The surface this nanobody covers is a helical stretch of a bacterial YCII-related domain-containing protein. Small alanines lie beside a leucine and an isoleucine, forming a nonpolar patch bordered by glutamines, arginines and a histidine. All the structures and binding effects described here come from computation, not from measurement.

The target sequence: MKYLLLVHHDEEAFAKMSAATRAQLLAESIQLCHRLNGKGQYVHASPLQPAATGAIVRVRDGKPTVTDGPFIETHEQLAGYFLIDAKDRDDAIRIAGLVPGARIGSVEVRPLREITGLPRE

The starting nanobody: QLQLVESGGGLVQAGGSLRLSCTASGSTALMGWFRQGPGKEREFVAYILVSSGSTYYADSVKGRFTISRDNAKNTLYLQMNSLKSEDTAVYYCAAISTEEPDGFVWGKGTRVTVSS

Structure prediction before any mutation:
């Protein structure tokens, strides 16, 4: 069953970490991706650019509006994701605990809603 | 800026062995090997976490290839044994810099050709 792991952290605190610490966290995240892939549990993952590089688009009465930045001001910002194929919810939570971002922030675990009619790849 | 210089590529008979080397100009958190075969996308081969020495291998090379690192020389190695024709590729050294950890930094690659 597929789960989305949404990694959140405090971007200000993250920026204050040494480059070596940030490199270690990235390296561990990459290691986790390859370990999961070896077990058939990896689908996709990526870090995201800072929340300030994002944009919010709304369409009301056919009129699009674009606002730069994140949807809301929060203590922790969305920083990356893992899409995994886990045995069950407990297995997905166990994998979330292995995500390096869980030590410096939070990992939100959300099951995918499986639907038909989407492209396959 | 981190620089990676590969060496050790060449022509080798199937069943033979070859050792690749990669020297890094600066401090790294992760070092690894990727390869790109003719008409294929670049694929993962092996990596090592510098802090722990922990290693991981692609299934296609597990048991045949050994990744290692000499900390004193800041040099990564790939010992490739029992080579097969499907191992023919350009092999790239890759690393995550501890100075500028914005993803992988890549070497220029070294060519390995496995003939029957």
């Amino acid at each position: 069953m597929k789960y989305l792991l949404l990694v959140h952290h405090d971007e200000e605190a993250f920026a204050k970490m040494s480059a070596a610490t940030r490199a270690q966290l990235l390296a561990e995240s990459i290691q986790l991706c390859h370990r999961l892939n070896g077990k058939g549990q990896y689908v996709h993952a990526s870090p995201l650019q800072p929340a300030a590089t994002g944009a919010i688009v709304r369409v009301r009465d056919g009129k699009p509006t674009v606002t730069d930045g994140p949807f809301i001001e929060t203590h922790e910002q969305l920083a990356g994701y893992f899409l995994i194929d886990a045995k069950d919810r407990d297995d997905a939570i166990r994998i979330a605990g292995l995500v390096p971002g869980a030590r410096i922030g939070s990992v939100e675990v959300r099951p995918l809603r499986e639907i038909t009619g989407l492209p396959r790849e | 800026q981190l620089q990676l210089v590969e060496s050790g590529g060449g022509l080798v008979q199937a069943g033979g062995s070859l050792r690749l080397s990669c020297t890094a100009s600066g401090s790294t958190a992760l070092m690894g090997w990727f390869r790109q075969g003719p008409g294929k996308e670049r694929e993962f081969v092996a990596y090592i976490l510098v802090s722990s020495g922990s290693t991981y291998y692609a299934d296609s090379v597990k048991g045949r290839f050994t990744i290692s690192r000499d900390n004193a020389k800041n040099t990564l190695y790939l010992q490739m044994n029992s080579l097969k024709s499907e191992d023919t590729a350009v092999y790239y050294c890759a690393a995550i810099s501890t100075e500028e950890p914005d993803g992988f930094v890549w070497g220029k690659g070294t060519r390995v050709t496995v003939s029957s």

Residues are numbered sequentially along each chain, not by an antibody scheme. Each round mutates the parent, meaning the best nanobody so far.

## Round 1: A ring at 49

What does L49->F do? Computed binding stays about level. The binder's leucine rests against target A27 and Q31, and the larger ring also reaches Q24 and E28. Meanwhile, binder S51 loses its hydrogen bond to target Q24, which may cancel the gain.

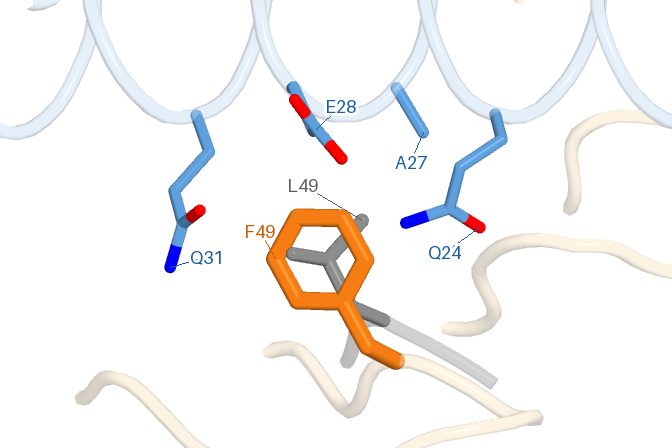
L49->F beside target Q24, A27, E28 and Q31, with the old side chain gray, the new one orange and target residues blue. Here and below, any dashes link polar atoms that lie close in one sampled model; a bond that most other predictions lack is treated as absent in the text.

## Round 2: Positions 51 and 103

How do S51->D and G103->V fare together? The prediction hardly moves, although the nanobody sits differently. Serine's hydrogen bond to target Q24 gives way to an aspartate lying against target A20. Binder position 103 only grazes target L26, as either glycine or valine.

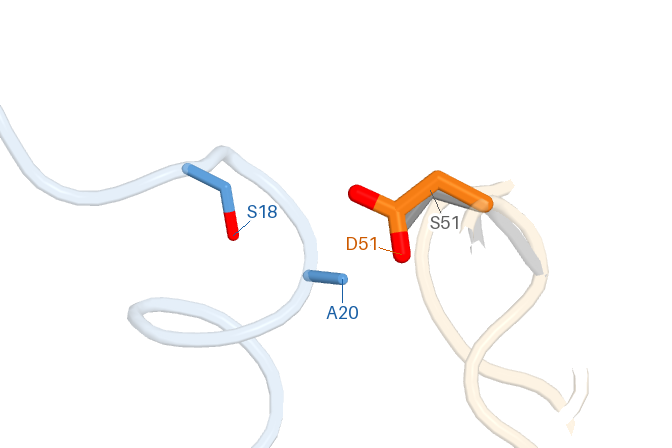
S51->D near target S18 and A20, with the old binder laid onto the new pose.

## Round 3: Positions 54 and 96

What about S54->T with I96->G? Computed binding goes down sharply. Binder S54 only brushes target Q31, but I96 lies across target A23, L26, A27 and I30. The mutant cannot be placed reliably. Stripping a hydrophobic side chain from that patch is the likelier cause, though neither mutation is tested alone.

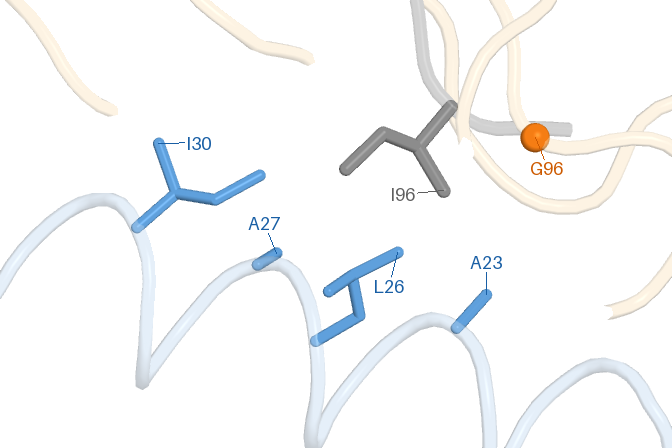
I96->G with target A23, L26, A27 and I30.

## Round 4: Positions 98 and 101

How does the binder take T98->W and P101->I? It comes out far behind in the prediction. In the parent, T98 touches target A20 and shares a backbone-to-backbone hydrogen bond with it, while P101 meets target A19, R22 and A23. No dependable complex emerges for the mutant. Added bulk or the loss of proline's stiffness could unsettle this loop.

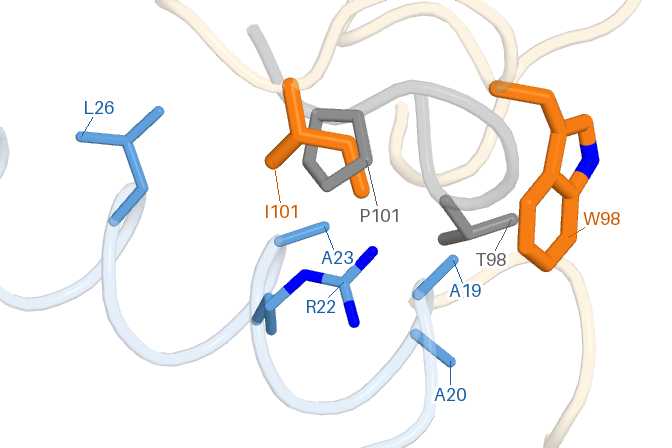
T98->W and P101->I with target A19, A20, R22, A23 and L26.

## Round 5: Positions 29 and 98

What follows from A29->T and T98->P? The design is predicted to bind about as well, in a shifted position. Binder residue 29 extends its reach from target A23 to A19 and A20. Proline, which has no backbone NH, keeps neither the hydrogen bond nor steady contact with target A20. Elsewhere, contacts are traded: binder F44 leaves target H34, for example, while binder R42 gains a backbone hydrogen bond to it.

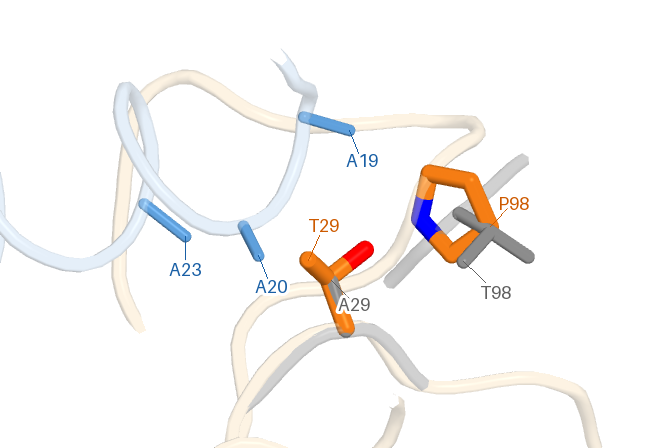
A29->T and T98->P near target A19, A20 and A23, with the old binder laid onto the new pose.

## Round 6: Tyrosine at 49

Where does L49->Y lead? The mutant is predicted to bind far worse. Leucine's fit against target A27 and Q31 gives way to an uncertain placement. Since phenylalanine is tolerated here, the extra hydroxyl is the suspect, perhaps lacking room or a hydrogen-bond partner.

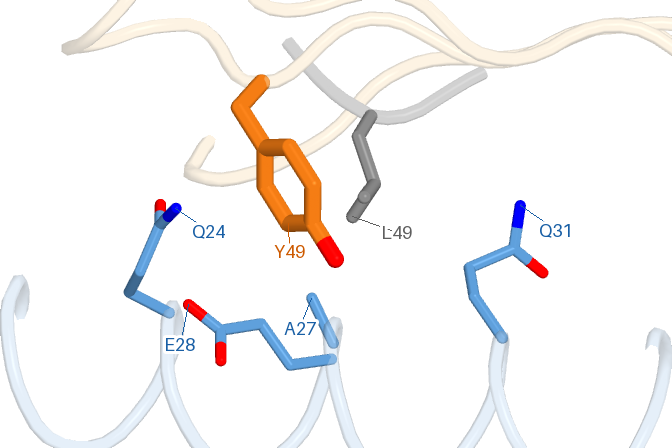
L49->Y with target Q24, A27, E28 and Q31.

## Round 7: Valine and glutamate in the loop

What happens with T98->V and P101->E? Computed binding goes down. The parent's residues cover target A19, A20, R22 and A23, but their replacements cannot be located with confidence. Glutamate could in principle pair with target R22, yet a nearby opposite charge is no guarantee of a salt bridge.

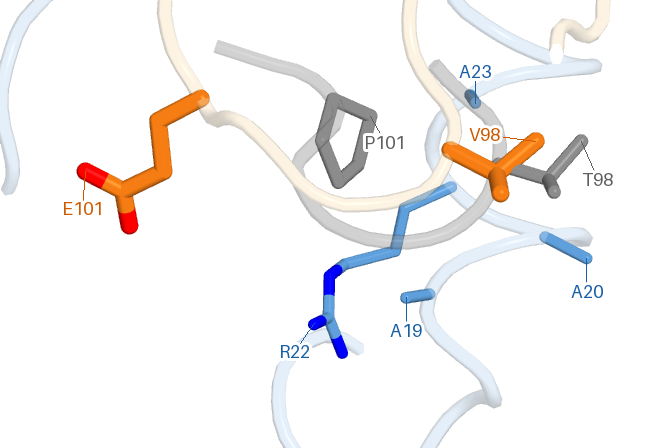
T98->V and P101->E with target A19, A20, R22 and A23.

## Round 8: Serine at 29

Does A29->S make a difference? Yes, it comes out behind in the prediction. The binder's alanine sits against target A23, and the serine version has no clear placement. A hydroxyl alone hardly explains this, since threonine is tolerated in round 5, albeit with a second mutation.

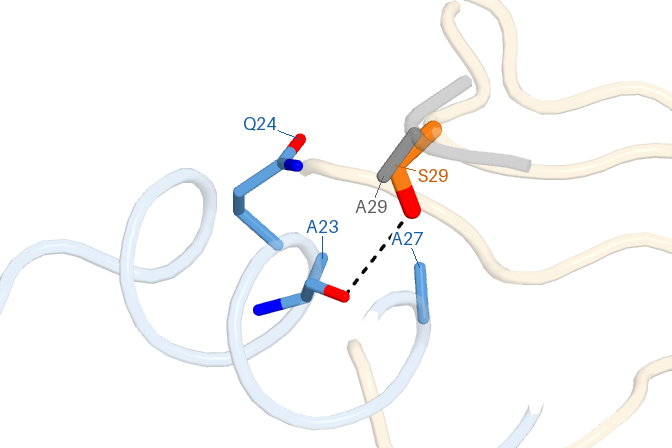
A29->S with target A23, Q24 and A27.

## Round 9: Methionine at 98

What does T98->M change? Very little, as far as predicted binding goes. Methionine keeps both the contact with target A20 and the hydrogen bond to it. That bond joins two backbones, which may be why such different side chains serve equally.

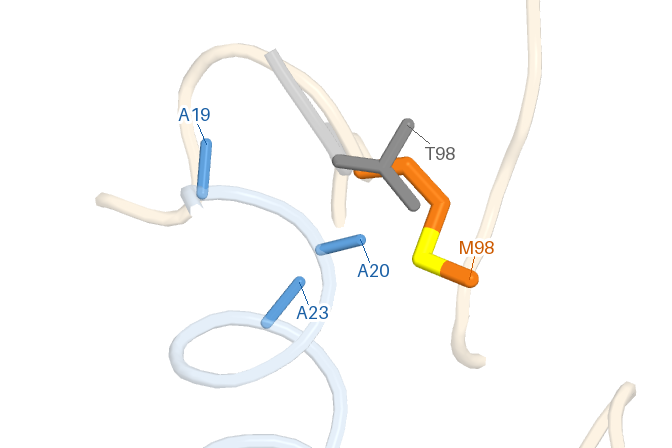
T98->M with target A19, A20 and A23.

## Round 10: Positions 30 and 104

How does L30->F combine with F104->L? The pair roughly ties with the parent in the prediction. Binder residue 30 keeps target A27 and adds target I30, while the smaller residue at 104 nearly lets go of that same isoleucine. One ring may be making up for the other.

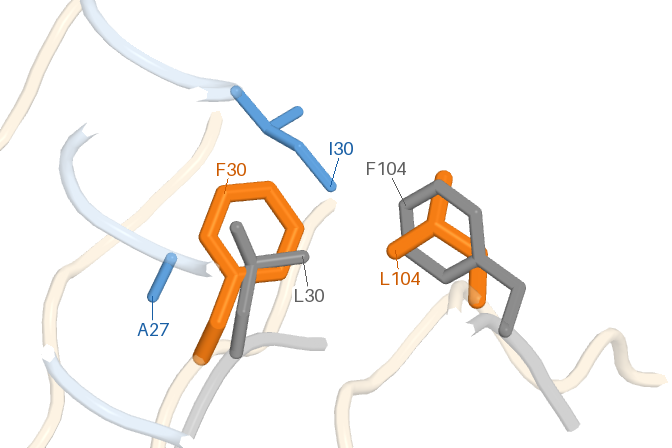
L30->F and F104->L with target A27 and I30.

## Round 11: Positions 30 and 96

And L30->F with I96->V? Computed binding holds steady. The ring keeps target A27 and adds Q31, while the shorter valine keeps target A23 and A27 but loses L26 and I30. Binder F44 and Y56 also stop pressing on target H34. Gains and losses may balance, and the starting design remains the parent.

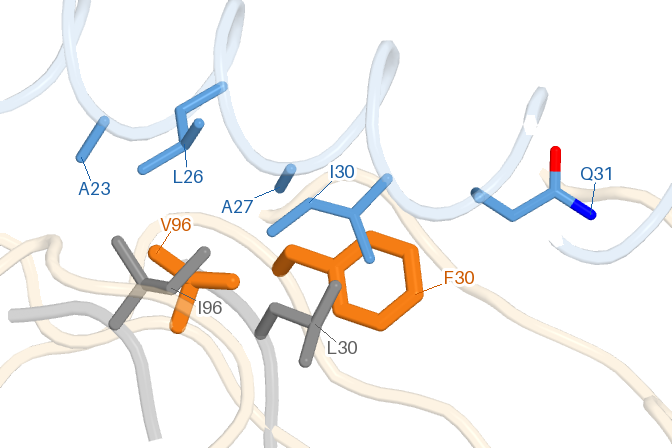
L30->F and I96->V with target A23, L26, A27, I30 and Q31.

## Round 12: Serine at 47

What comes of Y47->S? Computed binding goes up by a large margin, and this design becomes the parent. Tyrosine leans on target Q31 and H34, whereas serine forms a hydrogen bond to Q31. That glutamine also gains a backbone hydrogen bond with binder S54 and contact with binder Y56, although binder I96 comes away from target A23, L26 and A27.

Glutamine's amide can both donate and accept hydrogen bonds. Removing the bulky ring plausibly lets the nanobody settle around it and supply polar partners.

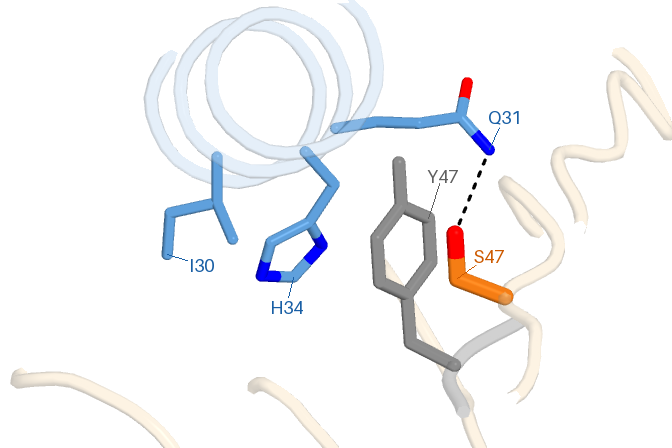
Y47->S with target I30, Q31 and H34.

## Round 13: Positions 49 and 101

With S47 in place, what do L49->F and P101->T bring? The design comes out ahead in the prediction, and both mutations are carried forward. Each keeps the parent's partners: target A27, E28 and Q31 for residue 49, and target A23 for residue 101.

The differences lie elsewhere. Binder I96 regains target A27, binder T98 recovers its backbone bond to target A20, and binder L30 trades target I30 for Q31. Binder A29 loosens from target A23, and binder S51 loses its bond to target Q24. A subtle reseating may explain the gain, but neither mutation can be credited alone.

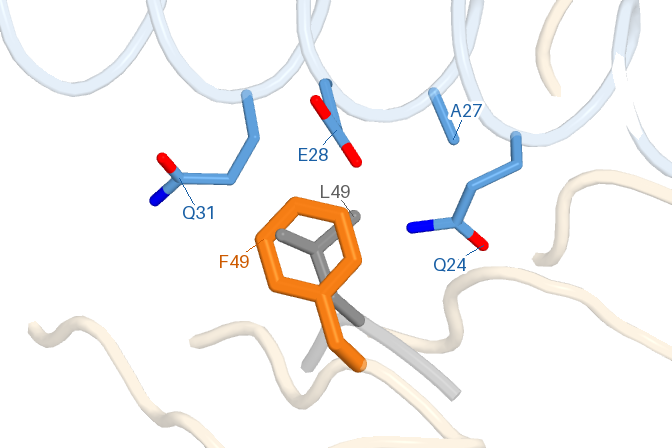
L49->F with target Q24, A27, E28 and Q31.

## Round 14: Leucine at 29

How does A29->L fare? It is predicted to bind worse. Alanine only skims target A23, Q24 and A27, while leucine makes firm contact with the first two. However, binder T98 loses both its contact and its hydrogen bond with target A20, suggesting that the larger side chain props the neighboring loop away.

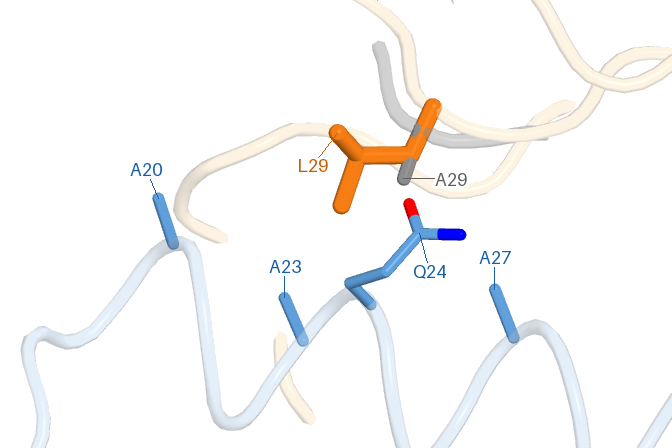
A29->L with target A20, A23, Q24 and A27.

## Round 15: Positions 96 and 104

What is the effect of I96->F with F104->M? Computed binding goes down steeply. In the parent, both residues touch target I30, and I96 also meets target A27. The mutant yields no trustworthy arrangement. Both replacements are hydrophobic, so shape is probably the problem.

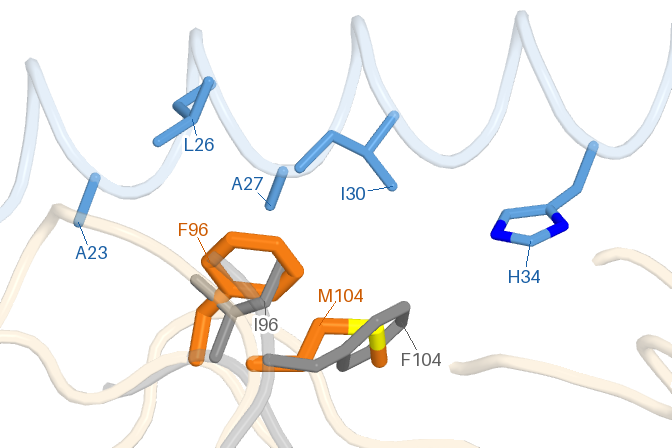
I96->F and F104->M with target A23, L26, A27, I30 and H34.

## Round 16: Phenylalanine at 56

Does Y56->F matter? Predicted binding is essentially unchanged, so the parent stays. Either ring lies against target Q31 and R35, which suggests that the hydroxyl adds little in this parent.

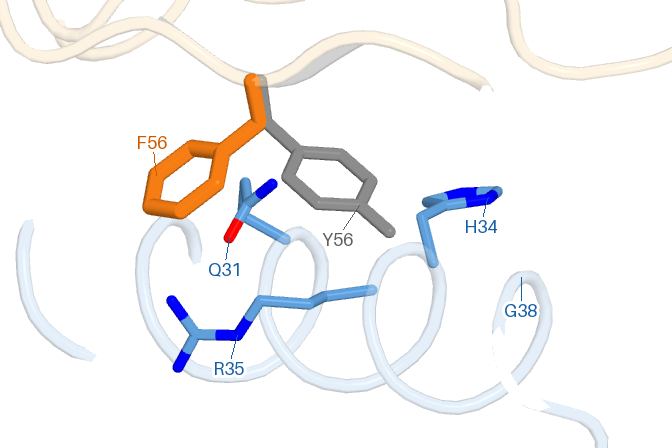
Y56->F with target Q31, H34, R35 and G38.

## What this target wants

The best design comes from round 13. It carries Y47->S, L49->F and P101->T, has a confidently modelled interface, and is predicted to bind far better than the start.

Its sequence: QLQLVESGGGLVQAGGSLRLSCTASGSTALMGWFRQGPGKEREFVASIFVSSGSTYYADSVKGRFTISRDNAKNTLYLQMNSLKSEDTAVYYCAAISTEETDGFVWGKGTRVTVSS

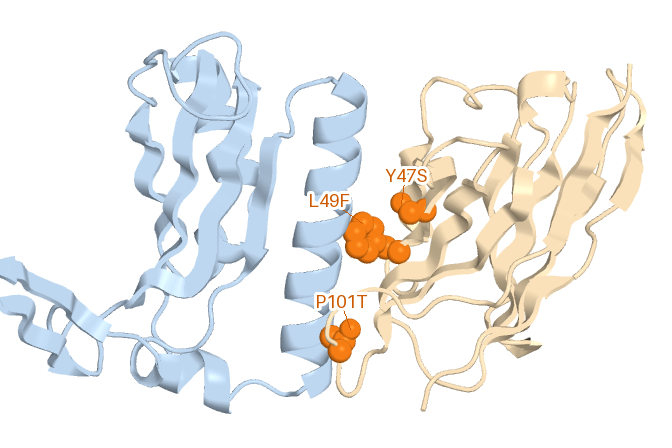
The whole final complex, with the target pale blue, the binder pale orange and side chains that differ from the start as orange spheres.

Above all, the predictions favor a binder built around target Q31, with a small hydrogen-bonding serine at 47 and with L30, F49 and an aromatic ring at 56 packed nearby. They also favor well-fitted hydrophobic side chains along the helix: binder I96 on target A27 and I30, binder F104 on that same isoleucine, and binder F34 and F44 on target H34. At the other end of the site, binder T101 meets target A23, and residue 98 holds target A20 through its backbone, which threonine and methionine both manage in the starting design.

The predictions disfavor tyrosine at binder position 49, and serine or leucine in place of alanine at 29. Glycine or phenylalanine at 96 also looks risky, as do tryptophan with isoleucine and valine with glutamate at 98 and 101, although that evidence comes only from paired mutations.